Student: The target is a HIT domain-containing protein: MCVFCNKINFILENELAGAFYDTSPVNKGHMLIIPKKHKVDYFDLSIEEKIAIDKLLQEGKQLLDEKYQPDAYNIGANCGVDAGQSILHCHIHLIPRYHGDMLEPKGGVRGVIPSKHAY

The starting antibody Fv, with each chain numbered sequentially, is: VH: EVKLEESGGGLVQPGGSMKLSCAASGFTLSNIDINWVRQSPEKGLEWVAEIIGIGKYQAIYYAESVKERFTILRDDSKSSVYLQMNSLRAEDTGIYYCSRVVYFKEGGKKEKSFVWGAGTTVTVSS VL: DIQMTQSPTSLSASVGETVTITCRTSENVGYLLTWYQQKQGKSPQVLVYNTDNLMDGVPSRFSGSGSGTQYSLKINSLQPEDFGTYYCQHDYSYPLTFGGGTKLEIK

Here is the predicted structure of the unmutated complex.
């Protein structure tokens, strides 16, 4: 059963995609951007869906810049259970970052395996 | 003048229900984050819930101790936020405040603006 | 949940003294640390937000500092109106927990 296939109150929406706040946010303003059709992960998206999602990533950044003034962003997706995907409906994370939210942020998304974060 | 005024508190028996109101004046609730915070002698200040407003969209977060018993609601036409409290317990007794937080940037520096109401007292007792 | 440990729990000090209240957090809160003052019978009032940003109207004898898991509120030259209870709170992650409070008595 796909929880993201049900009706969602989107913050931002276009024909093929929608955005909403994560229920377990990493930082204040953490958004998820999803295709409206059930696609398992990023690699299942059509070209049109990728364009629609990218537009919402840009709009989401603008909204978060105005509302919370983050210092930086990470964008990412978990594609597959072994990469930590828990909901099998494609969702792109837009994670605002704030100065000091991690003592040593250099490395960024390399931290998906925590012992390999630093370089 | 920007103000928040809570109302609706009183005495209620355990298992009962109560609805608190937070009336906003001097600003509109769209794009505004509103918090409910309660206070008791035993626990001090305790965060209860937050509603994040973006136009008609609402994202709501609850403390685990009140989740599925309390519901936060916003009515823009009445400039009010509500806290519907069900299945009340003795530990829900306290003074309930609503507060507003606004985030902005001025001169390159991040700023916050806060407004607190005066509170309304809820007593859950048999 | 991020636990917020304030120390001391209570403090007695004379007018003119300098005191420091600390707030230790169980994990990094990214400078998202707010200090409140509450006088008896009143709602809490924000003194300092984001660790060291003084709210308008708060006397300059108040200052905040800290990083990571250790934060402090310093009150220089205590005045009689400074008595009350002080709380820290983070807004780093949900739930937005408060510290247990520090009661400041002036004598």
């Amino acid at each position: 059963m796909c929880v993201f296939c049900n009706k969602i109150n989107f913050i931002l929406e276009n024909e093929l995609a929608g955005a909403f706040y994560d229920t377990s946010p990493v930082n204040k303003g953490h958004m998820l951007i999803i295709p409206k059709k059930h696609k398992v992960d990023y690699f299942d998206l059509s070209i049109e869906e990728k364009i629609a999602i990218d537009k919402l990533l840009q709009e989401g950044k603008q909204l978060l810049d105005e509302k919370y003034q983050p210092d930086a962003y990470n964008i990412g997706a978990n594609c597959g259970v072994d990469a930590g995907q828990s909901i099998l409906h494609c969702h792109i994370h837009l994670i605002p970052r704030y100065h000091g939210d991690m003592l040593e942020p250099k490395g960024g998304v390399r931290g998906v395996i925590p012992s390999k974060h630093a370089y | 003048e920007v103000k928040l005024e809570e109302s609706g508190g009183g005495l209620v028996q355990p298992g009962g229900s109560m609805k608190l109101s937070c009336a906003a004046s001097g600003f509109t609730l769209s794009n505004i984050d509103i918090n409910w915070v309660r206070q008791s002698p035993e626990k001090g200040l305790e965060w209860v819930a937050e509603i994040i407003g973006i136009g008609k969209y609402q994202a709501i977060y609850y403390a685990e101790s009140v989740k599925e018993r309390f519901t936060i609601l916003r009515d823009d036409s009445k400039s009010s936020v509500y806290l519907q409290m069900n299945s009340l317990r003795a530990e829900d007794t306290g003074i309930y405040y609503c507060s507003r937080v606004v985030y902005f940037k001025e001169g390159g520096k991040k700023e916050k603006s806060f407004v607190w109401g005066a509170g309304t007292t809820v007593t859950v007792s048999s | 949940d991020i636990q917020m440990t304030q120390s001391p729990t209570s403090l007695s000090a004379s007018v003119g003294e300098t005191v420091t209240i600390t707030c230790r957090t169980s994990e990094n809160v990214g400078y998202l640390l707010t200090w409140y003052q509450q006088k008896q019978g009143k709602s809490p009032q924000v003194l300092v937000y984001n660790t060291d940003n003084l709210m308008d109207g708060v006397p300059s004898r108040f200052s905040g500092s800290g990083s990571g898991t250790q934060y402090s509120l310093k009150i220089n030259s205590l005045q009689p109106e400074d008595f009350g209870t002080y709380y820290c709170q983070h807004d780093y992650s949900y739930p937005l927990t408060f510290g247990g409070g520090t009661k400041l008595e002036i004598k």

Tutor: All structures and outcomes here are computed predictions, not measurements.

Student: What does heavy Asp33→Arg do in the first round?

Tutor: Predicted affinity is much lower. In this first heavy loop, Asp33 forms a salt bridge with target Lys67 and a hydrogen bond with Tyr68. Arginine puts a positive charge beside that lysine, probably repelling it, and no reliable binding arrangement emerges. The starting design remains the reference.

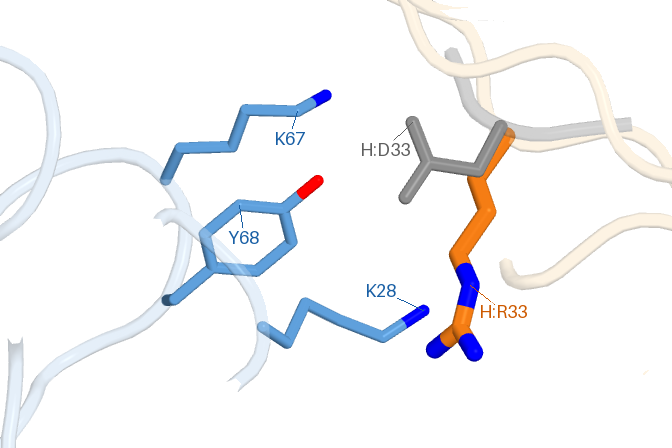
Heavy Asp33→Arg overlaid on the reference pose near target Lys28, Lys67 and Tyr68, with the old side chain gray, the new orange and the target blue. Each close-up shows one of several predicted models, with close polar atoms joined by dashes; some don't hold up in repeat predictions, and the text doesn't count them.

Student: What about heavy Asn31→Asp + heavy Glu50→His?

Tutor: This is expected to be a far weaker binder, with an uncertain placement. Asn31 makes a backbone hydrogen bond to target Lys67, and Glu50 a salt bridge with target Lys28. Histidine cannot supply that negative charge, a plausible cause, although the changes are not tested separately.

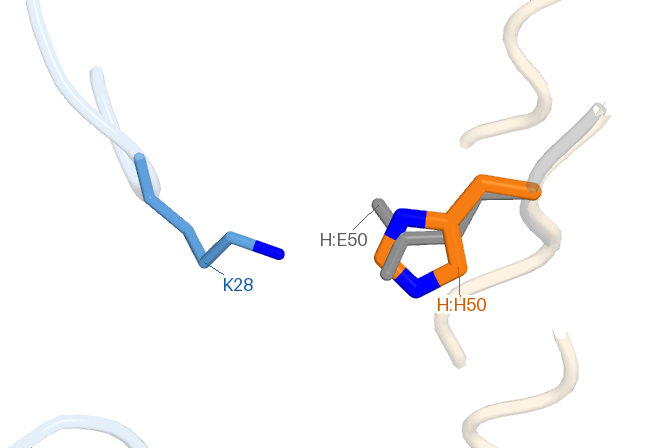
Heavy Glu50→His overlaid on the reference pose beside target Lys28.

Student: And heavy Lys110→Ser + light Gly30→Met?

Tutor: The pair is predicted to be very damaging. Lys110, in the third heavy loop, lies against target Gln69, hydrogen-bonds to its backbone and pairs with Asp71. Serine lacks both the reach and the charge. Light Gly30 only grazes target His99, Gly100 and Asp101. The variant has no dependable pose, and either change could be responsible.

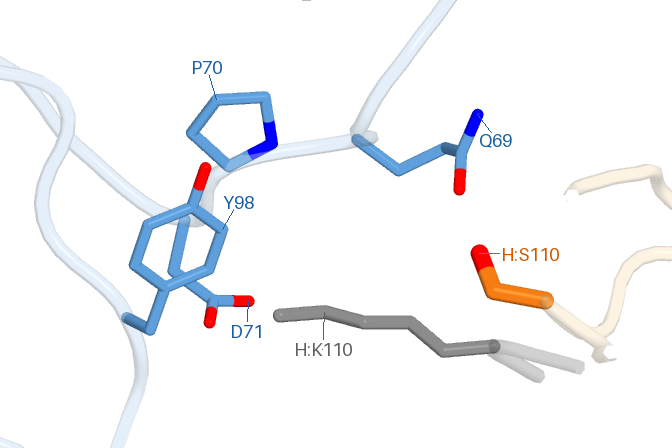
Heavy Lys110→Ser overlaid on the reference pose near target Gln69 and Asp71.

Student: How does heavy Asp33→Phe + light Asn28→Trp fare?

Tutor: Predicted affinity decreases sharply, and the complex cannot be modelled confidently. Phenylalanine cannot keep the salt bridge to target Lys67, while tryptophan replaces a small residue that hydrogen-bonds to the backbone of target Gly100 and Asp101. The lost acid is a suspect, given round one.

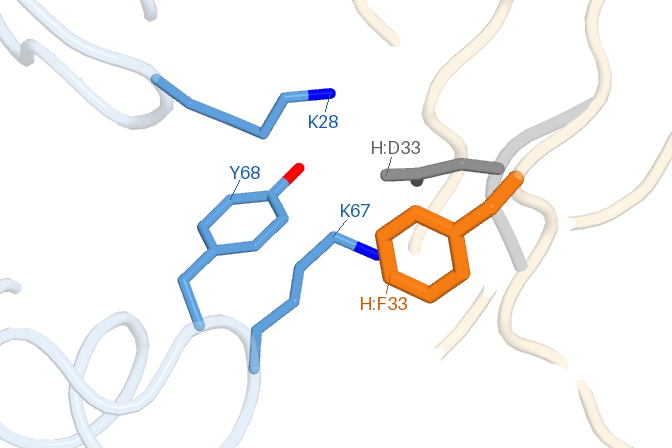
Heavy Asp33→Phe overlaid on the reference pose near target Lys28, Lys67 and Tyr68.

Student: What happens with light Gly30→Trp?

Tutor: Predicted affinity is far lower, with no clear docking position. Glycine's faint contacts do not explain this. Perhaps the first light loop needs its backbone freedom, or has no room for a side chain here.

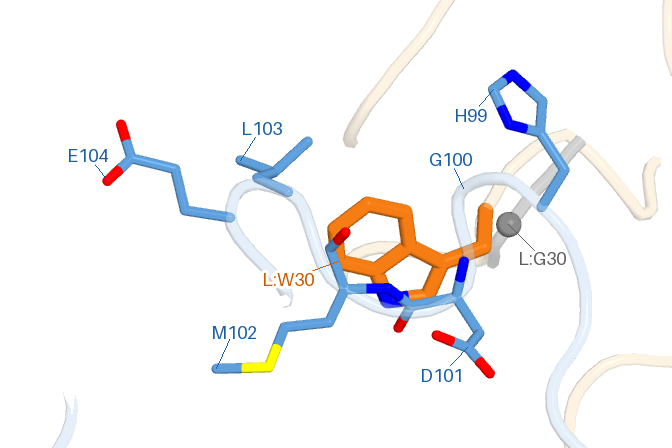
Light Gly30→Trp overlaid on the reference pose near target His99 through Glu104.

Student: And heavy Lys110→Ile?

Tutor: On its own, this change is predicted to be severely damaging, and the pose becomes unreliable. Isoleucine's side chain can neither hydrogen-bond to target Gln69 nor pair with Asp71, suggesting that lysine's charged tip matters.

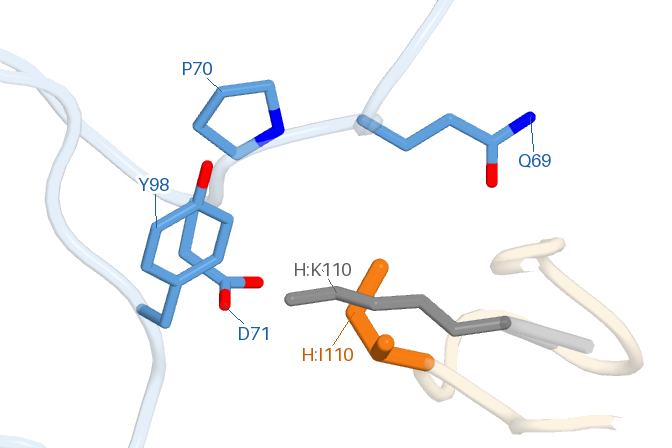
Heavy Lys110→Ile near target Gln69, Pro70, Asp71 and Tyr98.

Student: What comes of heavy Tyr103→Val + heavy Lys110→Phe?

Tutor: A much weaker binder is expected, again without a trustworthy pose. Tyr103 rests against target Lys28 and Tyr68, hydrogen-bonds to Lys28 and makes a backbone hydrogen bond to Gln69. Valine lacks its ring and hydroxyl, but losing Lys110 might be enough by itself.

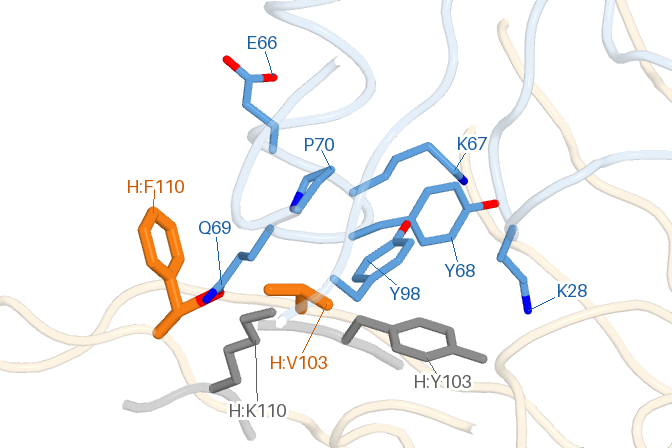
Heavy Tyr103→Val + heavy Lys110→Phe near target Lys28, Tyr68 and Gln69.

Student: How about heavy Ile52→Phe + light Tyr92→Lys?

Tutor: Predicted affinity decreases. Phe52 keeps isoleucine's contact with target Tyr21 and adds Lys28. Light Lys92 still touches target Asp101 but loses tyrosine's hydrogen bond to its backbone. Elsewhere, heavy Asp33 gains packing against target Tyr68, while heavy Tyr57 leaves target Phe10 and heavy Phe104 loses its backbone bond to target Gln69. The interface may be shifting unfavorably.

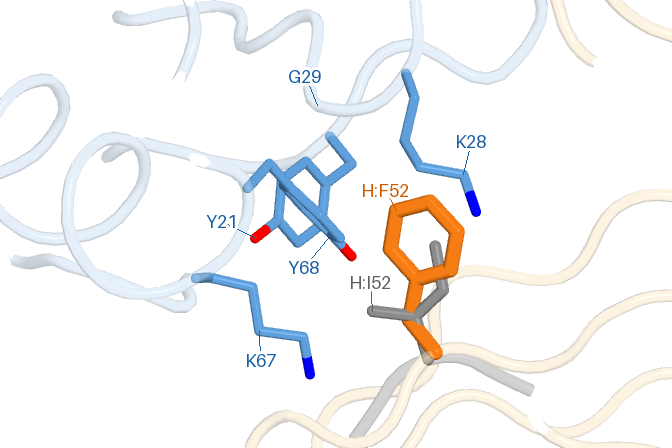
Heavy Ile52→Phe near target Tyr21, Lys28, Lys67 and Tyr68.

Student: What does light Gly30→Lys do?

Tutor: It is predicted to be highly damaging, leaving the placement unresolved despite the nearby acid, target Asp101. Since lysine and tryptophan behave alike, simply losing glycine may be the problem.

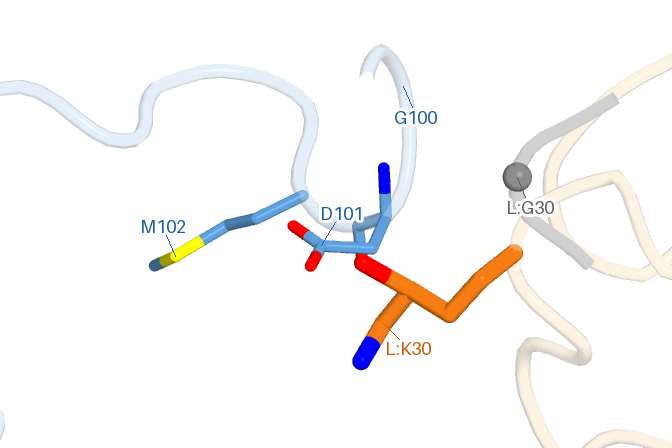
Light Gly30→Lys near target Gly100, Asp101 and Met102.

Student: And light Asn28→Ala + light Tyr92→Phe?

Tutor: This is expected to be a stronger binder, and it becomes the reference. Both positions give up hydrogen bonds to the target backbone around Asp101. Ala28 now rests against Asp101. Phe92, in the third light loop, contacts target Asn27, Tyr98 and Asp101 and forms a backbone-to-backbone hydrogen bond with Lys28. Broader packing may outweigh the lost bonds, though neither change can take sole credit.

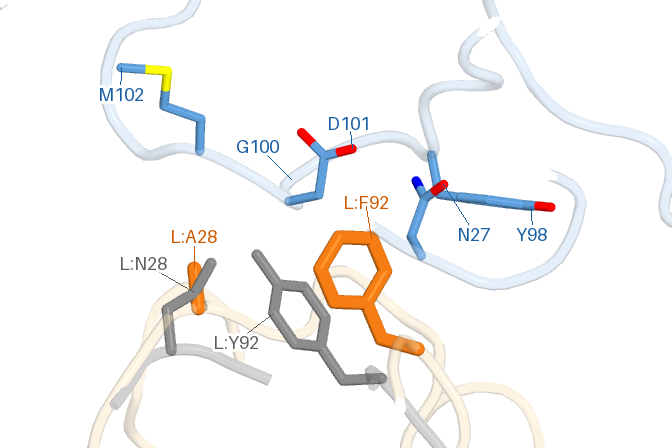
Light Asn28→Ala + light Tyr92→Phe near target Asn27, Tyr98 and Asp101.

Student: What about heavy Ile32→Asp + heavy Lys110→His?

Tutor: Predicted affinity is much lower. Heavy position 32 just brushes target Lys67 either way. His110 contacts target Gln69, Pro70, Asp71 and Tyr98, but trades lysine's salt bridge and its bond to the Gln69 backbone for a hydrogen bond to Asp71. Heavy Lys105 takes over the salt bridge, and light Phe92 loses target Asp101. The wider contact evidently does not compensate, though Asp32 could also disturb its own loop.

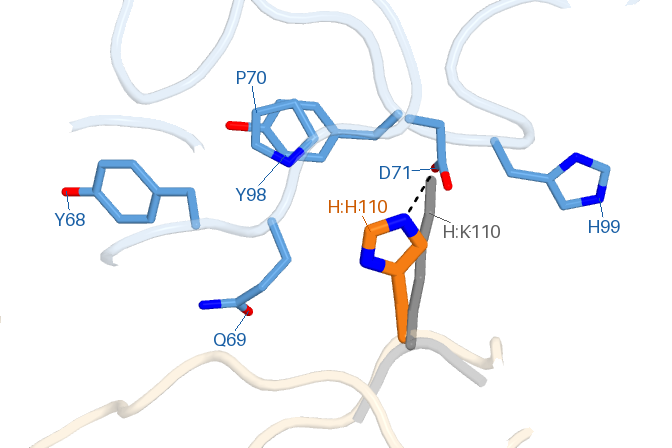
Heavy Lys110→His near target Gln69, Pro70, Asp71 and Tyr98, with the reference overlaid on the new pose.

Student: How does light Ala28→Leu fare?

Tutor: Predicted affinity increases, making this the new reference. Alanine touches only target Asp101, whereas leucine also reaches Met102 and Leu103. Covering those two hydrophobic side chains is the likely benefit of this single change.

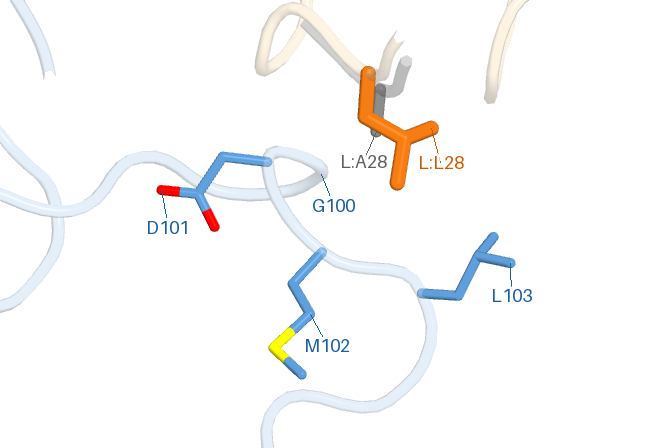
Light Ala28→Leu near target Asp101, Met102 and Leu103.

Student: And light Tyr31→Arg + light Tyr94→Asn?

Tutor: Together they are predicted to be very damaging. Tyr31 lies against target His99 and Gly100, while arginine only skims His99. Tyr94 covers target Pro25 and Lys28, while asparagine makes no lasting contact. Heavy Asp33 also loses a salt bridge to target Lys28, heavy Tyr103 its hydrogen bond there, and light Ser93 its contact with target Asn27. One or both rings probably help seat the antibody.

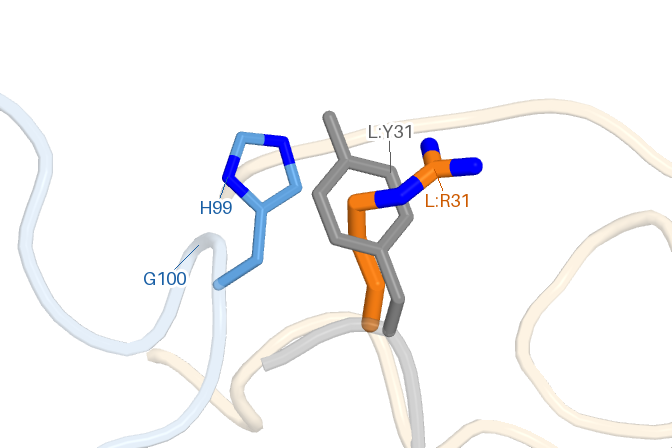
Light Tyr31→Arg near target His99 and Gly100.

Student: What happens with heavy Tyr57→Ser + light Tyr94→Arg?

Tutor: Predicted affinity decreases steeply, and no convincing pose remains. Tyr57, in the second heavy loop, spans target Asn9, Phe10, Ile11, Phe20 and Tyr21 and hydrogen-bonds to the Tyr21 backbone. Serine is too small to cover that surface, and light Arg94 may repel target Lys28. Their shares cannot be separated.

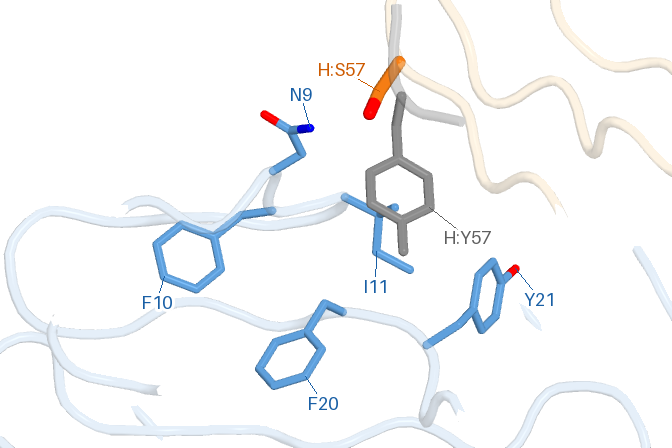
Heavy Tyr57→Ser near target Asn9, Phe10, Ile11, Phe20 and Tyr21.

Student: What about heavy Ile54→Phe + heavy Phe104→Leu?

Tutor: The pair is predicted to be advantageous and is carried into the reference. Phe54 keeps isoleucine's contacts with target Ile11 and Leu63 but drops Tyr21 and Lys67. Leu104 loses the backbone bond to target Gln69. Light Tyr31 gains a hydrogen bond to target Asp71, and heavy Tyr103 settles against target Gln69. Meanwhile, heavy Asn31, Tyr103 and Lys105 lose links to target Lys67, Lys28 and Gln69, respectively. The ring may suit the hydrophobic patch, but these contacts do not clearly explain the gain.

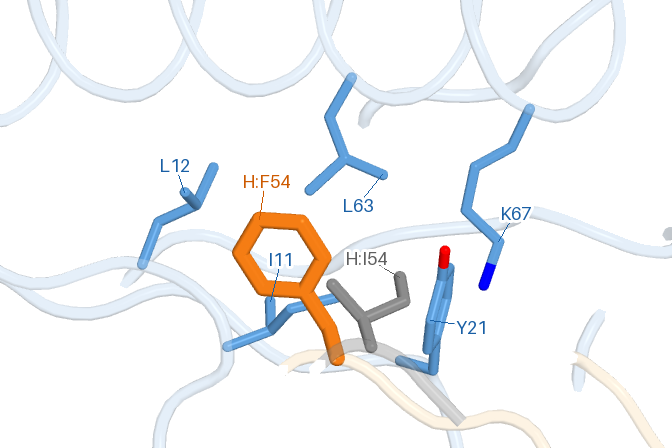
Heavy Ile54→Phe near target Ile11, Tyr21, Leu63 and Lys67.

Student: And light Leu32→Asn?

Tutor: Predicted affinity is far lower. Leucine sits against target Tyr98, and the polar asparagine holds no steady contact. Heavy Tyr57 also loses target Phe20, and light Ser93 loses target Asn27. Heavy Leu104 and Lys110 regain hydrogen bonds to target Gln69, and Lys110 its salt bridge with Asp71, but these apparently cannot replace the hydrophobic contact.

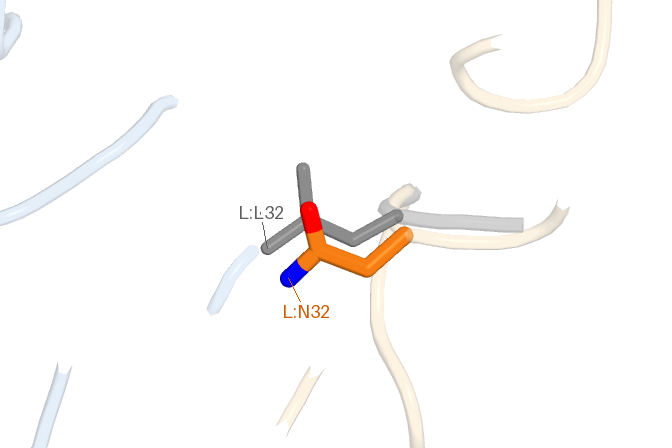
Light Leu32→Asn, with the reference overlaid on the new pose and no target residue close enough to draw.

Student: Which design comes out best overall?

Tutor: The one from round fifteen, carrying heavy Ile54→Phe + heavy Phe104→Leu + light Asn28→Leu + light Tyr92→Phe. It is expected to be a much stronger binder than the start, and its interface is modelled with confidence.

Its sequence is: VH: EVKLEESGGGLVQPGGSMKLSCAASGFTLSNIDINWVRQSPEKGLEWVAEIIGFGKYQAIYYAESVKERFTILRDDSKSSVYLQMNSLRAEDTGIYYCSRVVYLKEGGKKEKSFVWGAGTTVTVSS VL: DIQMTQSPTSLSASVGETVTITCRTSELVGYLLTWYQQKQGKSPQVLVYNTDNLMDGVPSRFSGSGSGTQYSLKINSLQPEDFGTYYCQHDFSYPLTFGGGTKLEIK

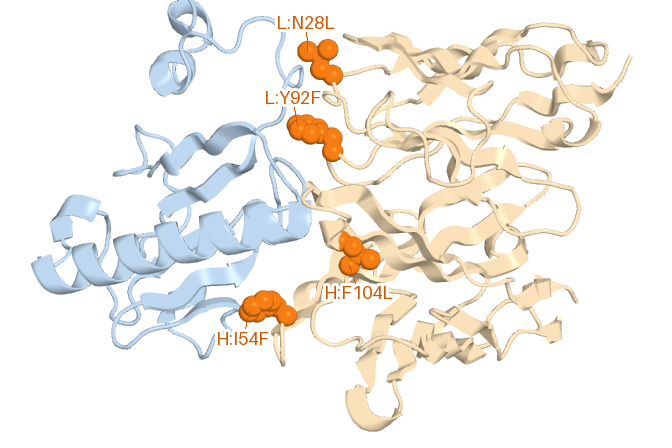
The whole final complex, with the target pale blue, the binder pale orange and side chains that differ from the start as orange spheres.

Student: So what does this target want from a binder?

Tutor: The predictions favor matched charges surrounded by hydrophobic and aromatic packing. Acidic heavy Asp33 and Glu50 meet the target's Lys28 and Lys67 region. Heavy Lys110 lies along target Gln69 and pairs with a nearby acid, Glu66 in the final design.

On the heavy chain, Phe54 covers target Ile11 and Leu63, Tyr57 the patch around Phe10 and Tyr21, and Tyr103 the Tyr68 and Gln69 stretch. On the light chain, Leu28 reaches target Met102 and Leu103, Tyr31, Leu32 and Phe92 gather around target Tyr98, and Tyr94 covers target Pro25. Support for these rings comes from paired changes, so it is less direct than for the two leucines.

The predictions argue against a positive charge at heavy 33, replacing heavy Lys110 or light Gly30, making light 32 polar, and trading the contacting tyrosines for small or charged residues.